The target is an AIM24 family protein from Planctomycetota.

Target sequence: MAEFRVHKLEGMQYVDIHLDNETARAEAGAFSYMTGEITMHSRLIPSIGGLIKSLLADEAVYRPTYTGTGVITLESSLGGFHILDLDGESWILERGTYWASEGSVEVSYHRERFLTSLYAGEGLIYLQTKVRGHGKVALTTRGPVEELTLERGKSLVAEGMYVIARTPDVSFKIRRPTKNFFGRYTSGEGWVRVYEGPGKVLLNPAPYWRYWMMVQRGDADYPSQTTF

Starting minibinder sequence: SNPRLRFLRAPPARLEQMVAIVDARLPQSGELGREDRDAVWIFYYEVGQAYAAKGGYKARTLDLLRRAERYIEPDDPEAADTTRRAIARARQ

This is the structural model for those sequences.
């Protein structure tokens, strides 16, 4: 099995991947450098589905694979990283959250449709990365990660992108805050994300102040700016 | 980033660039599997809705939504209903 290590250096974090005759996949643009006997395989002509996902999500057109023995070092981040170790389960990842995975992990997409009629009348189609199988997955984060178990009928409401992943049985909706509870206490007229069990979610409840500085400079999207 | 918001802010020239990329690639893909057909439907639907939101693009909106309709799976009545409603609104 490939070894994923998260390093901390000068307030930055980065991931390296140690291969011993193994294969890993990484997000395009994540690669920094590598040592040892590793071959990078890049698909120059993606599948139509991969191409469309890139256009819809403004994500890389392809995800290169790396096969051999050595160490791959990926680009650093102010927000940090979280390692999932899959043992046959699936996770649906928020957009921009996928970073790297072992070659044994299947990477696909999941379609959500939000049945809100406010501005377009028919709802919002929303694509998210899905990972499943056996092996490690590195996720980009915006600070420390907490895992919460949601029992059936129990909900978590979050403004913006504080939840970075969920298991497939967790329902996900984007809604306008109600007048009762959130109309007085939300950060204005933004949309909220509602997650209902059963299942698990991963979230960043306290994003690093450095990630906030990136948002202020326009290096990252401001979570509450989306209006439907 | 919200892809729908990104499309709504994109000027028509950028939307047409994306359509041209997909239209060029689509004939080269051969027989599409279910997942790829779903992606094509979503793409044309989302660009069509971006034009609908801009106003003044009735013909282009209808063209893109009708293209989307061709890629809906027979066992996906939700996608069919959503797309038909969008077409009906665009015709008004």

All structures and changes in binding described here are computed predictions, not measurements.

What does R25V+I42L+F43L do to the starting design? Binder R25 hydrogen-bonds to the backbone of target P46 and lies against I48 and L51. In the binder's third helix, I42 contacts target L56, R111, I125 and L127, while F43 meets target I52. The candidate ranks worse, so the start remains the working design. No reliable bound arrangement emerges. Valine cannot make arginine's side-chain hydrogen bond, but any of the substitutions could be responsible.

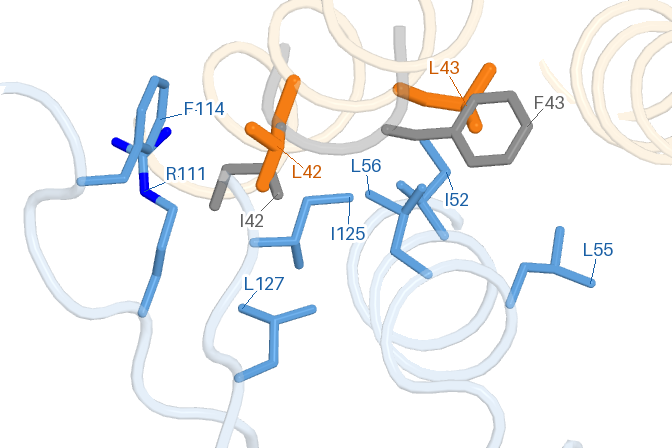
I42L and F43L, with old side chains gray, new ones orange, and target residues including I52, L56, R111 and I125 blue. Here and below, any dashes link polar atoms that lie close in one sampled model; the text counts only contacts that most of the models share.

How does E78L fare? Binder E78, in the fifth helix, only grazes target R113. The ranking is essentially unchanged, and the substitution is not kept. Leucine rests against R113, binder D81 gains a salt bridge to that arginine, and binder Y45 hydrogen-bonds to the backbone of target G123. Binder I42 loses contact with target R111, which may offset these gains.

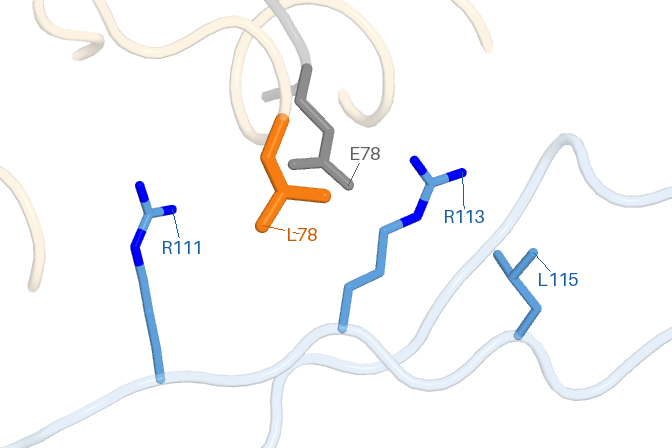
E78L beside target R111, R113 and L115.

What follows from exchanging aromatic residues with W41Y? Binder W41, in the third helix, lies against target R111 and I125. This candidate is expected to be a weaker binder, so tryptophan stays. The tyrosine's contacts cannot be assigned with confidence, but its smaller ring may cover less of the isoleucine and the arginine's hydrocarbon stem.

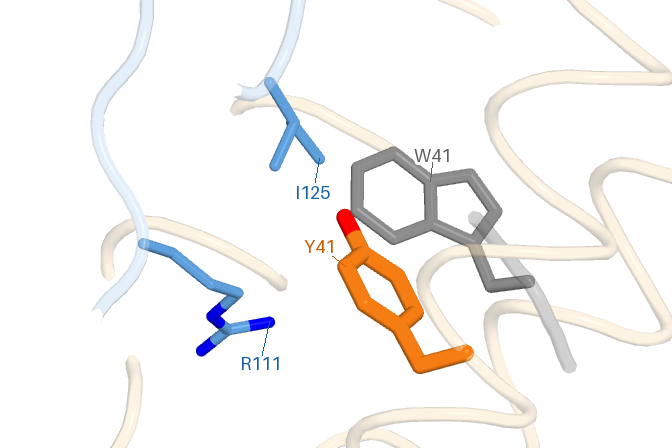
W41Y with target R111 and I125.

Does N2D+D81L+R85S change the ranking? Binder N2, in the opening loop, brushes target L124. In the binder's fifth helix, D81 has no consistent partner, while R85 forms a salt bridge with target E122. The candidate ranks about level and is set aside. The new D2 skims target R95 and Y126, and neither L81 nor S85 engages the target steadily. The salt bridge may be dispensable, or a new contact between binder L5 and target W191 may compensate.

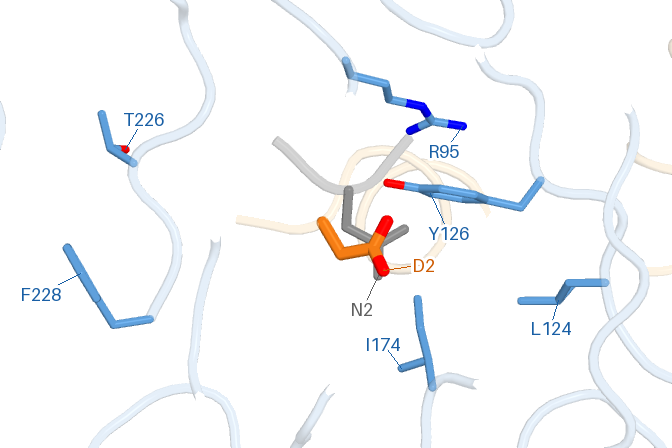
N2D among target residues including R95, L124 and Y126.

What is the effect of V40M? Binder V40, in the third helix, touches I48 and I52 on a target helix. Predicted binding holds steady, and valine is retained. Methionine meets the same isoleucines, which suggests that a flexible hydrophobic chain fits here without adding much.

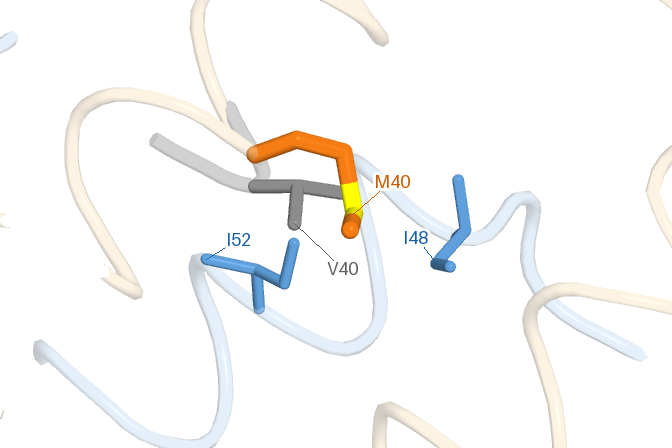
V40M facing target I48 and I52.

What happens with E35I? Binder E35, early in the third helix, hydrogen-bonds through its backbone to target Y109. A weaker binder is expected, and the substitution is dropped. The candidate's position on the target is uncertain, and a backbone bond does not itself explain a side-chain preference. Isoleucine, which branches close to the backbone, may suit this turn of helix poorly, or the lost charge may matter.

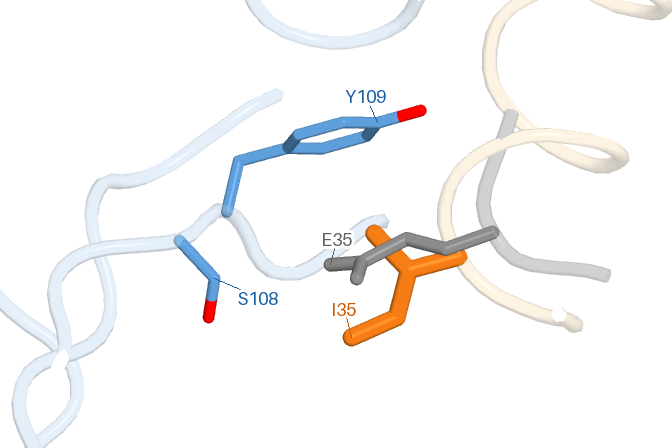
E35I near target S108 and Y109.

Where does S1N+S29M+E78H rank? The backbone of binder S1 hydrogen-bonds to target R95, while binder S29 and E78 make only glancing contact with target I48 and R113, respectively. It ranks worse than the working design and is not kept. With no dependable model of this complex, the contacts offer no explanation.

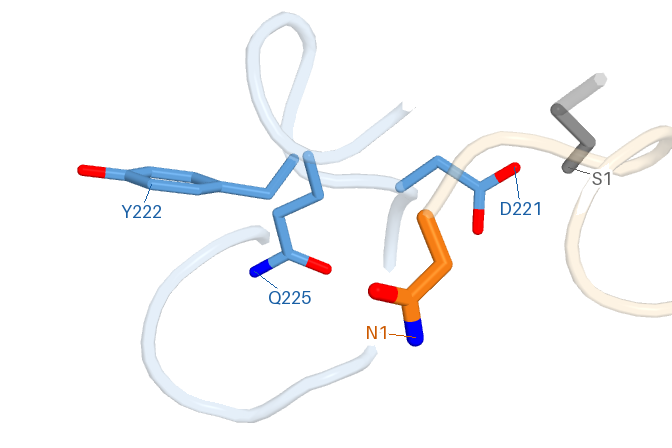
S1N, overlaid on the working design's pose, with target D221, Y222 and Q225.

What does the larger side chain of A39L do? Binder A39, in the third helix, touches target I52 and hydrogen-bonds through its backbone to Y109. The candidate is expected to be a stronger binder and becomes the working design. Leucine reaches target G49, I52, K53 and Y109, probably filling space between the target's helix and strand that a methyl group leaves open. The gain comes even though binder R89 loses its hydrogen bond to the backbone of target A120.

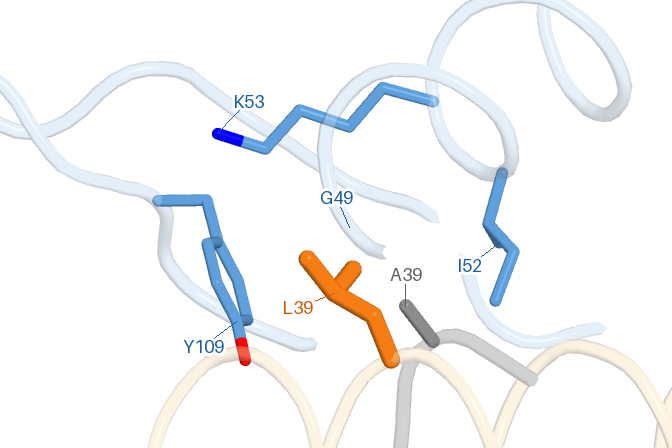
A39L amid target G49, I52, K53 and Y109.

With L39 in place, how does E46N compare? Binder E46, farther along the same helix, touches target I125 and hydrogen-bonds to its backbone. The candidate ranks better, and N46 is carried forward. Asparagine keeps those interactions and also contacts target L124. Elsewhere, binder Y45 bonds to the backbone of target G123, binder Q49 meets target L124, and binder L39 reaches target L127. A shorter, neutral amide is plausibly easier to bury beside this hydrophobic strand than a carboxylate.

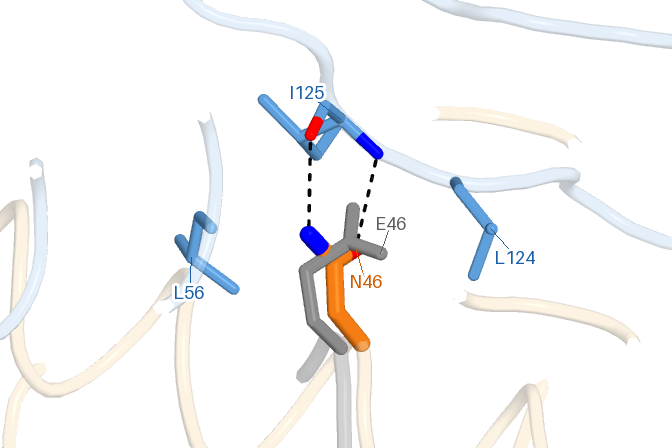
E46N with target L56, L124 and I125.

What comes of L39A+V40I+N46E? Binder L39 spans the target's helix and strand residues, including I52 and Y109. Binder V40 touches target I48 and I52, and binder N46 engages target L124 and I125. This candidate ranks far worse and is discarded. Alanine reaches only target G49 and I52, and isoleucine keeps valine's partners. Glutamate retains the backbone bond but trades target L124 for L56. Undoing two favorable substitutions probably explains much of the drop, although the share due to V40I is unknown.

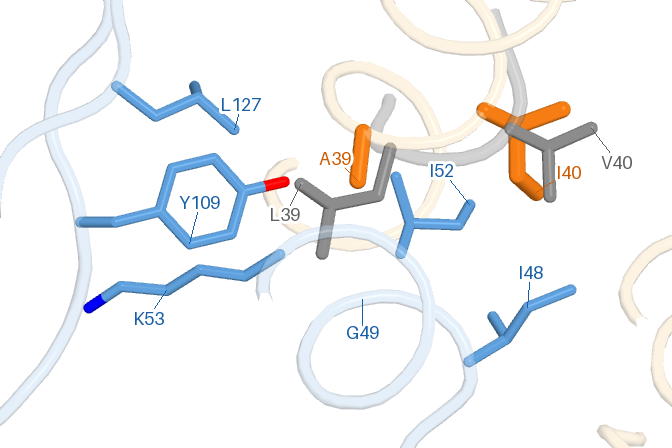
L39A and V40I with target residues including I48, G49, I52, K53 and Y109.

Does L32M make a difference? Binder L32, in the loop before the third helix, has only marginal contact with target I48. Expected binding is much the same, so leucine stays. Methionine settles against I48, and binder D36 gains a hydrogen bond to target S47, but these additions apparently count for little.

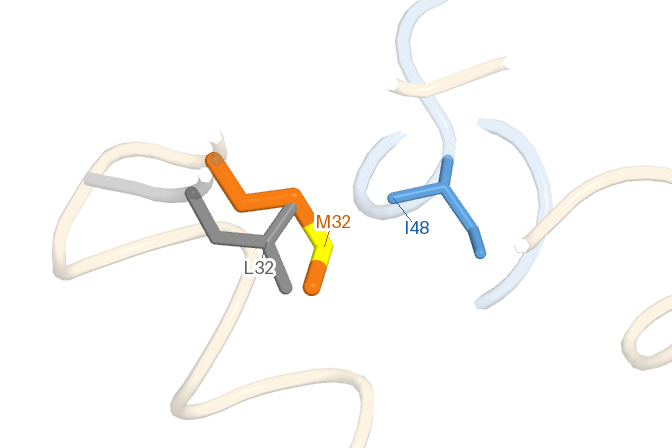
L32M next to target I48.

How does R4N+F43I+T82L turn out? Binder R4, in the first helix, contacts target F114, Y126 and I174 and sits near the similarly charged R193. Binder F43 touches target I52, while binder T82 hydrogen-bonds to target R113 and also contacts E122. The result is expected to be a stronger binder, and all three substitutions enter the working design. Asparagine keeps the aromatic neighbors without the charge repulsion. Isoleucine meets target I52 and L56, and leucine gives up the hydrogen bond but extends to target I125. Less repulsion and a better hydrophobic fit may both contribute, despite some contacts lost elsewhere, but no substitution can be credited alone.

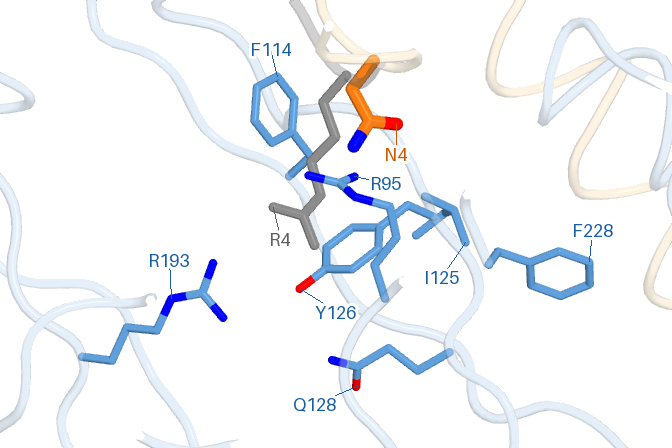
R4N among target residues including F114, Y126 and R193.

What about N4W+L32A+I42D? Binder N4 lies against target F114 and Y126, binder L32 grazes target I48, and binder I42 nestles among target L56, R111 and I125. A much weaker binder is expected, and the working design stands. The candidate cannot be placed reliably on the target. Burying aspartate's charge in the largely hydrophobic site of I42 is a likely cause, though the bulky tryptophan or the shortened loop side chain could also matter.

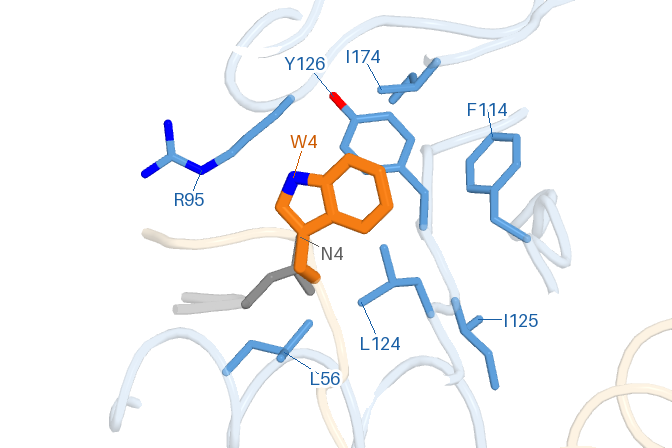
N4W with target residues including F114, L124 and Y126.

What does removing a methyl group with A79G do? Binder A79, in the fifth helix, scarcely reaches target R111. The ranking hardly moves, and alanine is retained. Glycine is just as peripheral, while binder F7 regains a contact with target L56. The methyl group seems to contribute little to the interface.

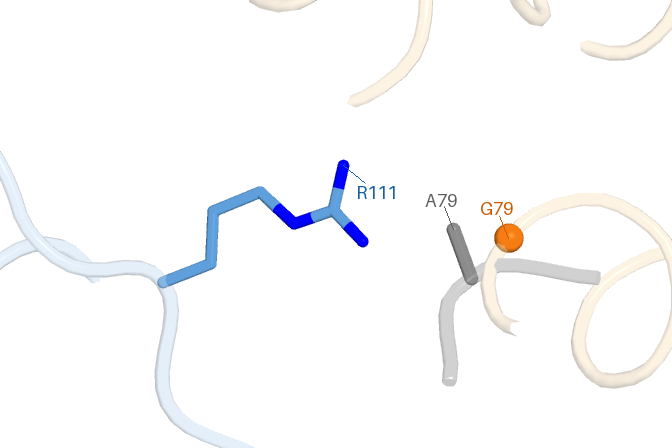
A79G near target R111.

How does an aromatic ring fare in V40F? In the working design, binder V40 contacts target I52. The candidate ranks far worse and is not adopted. Phenylalanine touches both I48 and I52, but binder I21 and R25 lose contact with target L51, and R25 also loses its bond to the backbone of target P46. The rigid ring may wedge the binder's second helix away from the target in a way flexible methionine does not. Gains elsewhere, such as binder A52 meeting target Y119, evidently do not compensate.

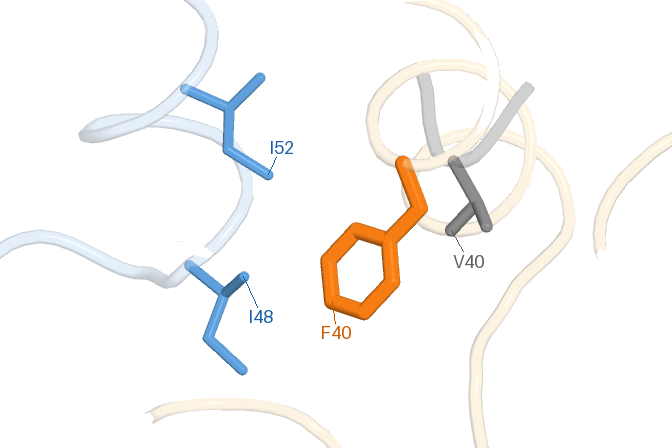
V40F facing target I48 and I52.

The best design overall carries R4N+A39L+F43I+E46N+T82L. It ranks far better than the start, and its interface is predicted with confidence.

Final sequence: SNPNLRFLRAPPARLEQMVAIVDARLPQSGELGREDRDLVWIIYYNVGQAYAAKGGYKARTLDLLRRAERYIEPDDPEAADLTRRAIARARQ

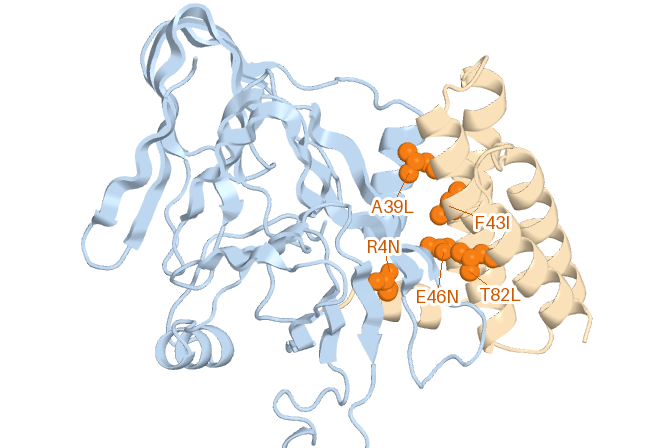
The whole final complex, with the target pale blue, the binder pale orange and the side chains that differ from the start as orange spheres.

The predictions favor a binder whose third helix bridges the target's hydrophobic helix face (I48, I52 and L56) and its strand residues Y109, R111, L124 and I125. The clearest preferences, each tested alone, are leucine over alanine at binder position 39, neutral asparagine over glutamate at 46, tryptophan over tyrosine at 41, and glutamate over isoleucine at 35. In the final model, binder E35 forms a salt bridge with target K53. Binder position 40 accepts valine or methionine.

Combined substitutions give less direct support for keeping isoleucine at binder position 42 and for using a small neutral residue at 4, isoleucine at 43 and leucine at 82. Around this core, binder I21 and R25 cover target L51, while binder D38, D76 and E78 pair with target R111. The predictions argue against a bulky ring at binder position 40 and, less certainly, against negative charge at 42 or positive charge near target R193. Extra hydrophobic contact at binder positions 32 and 78 brings no clear predicted benefit.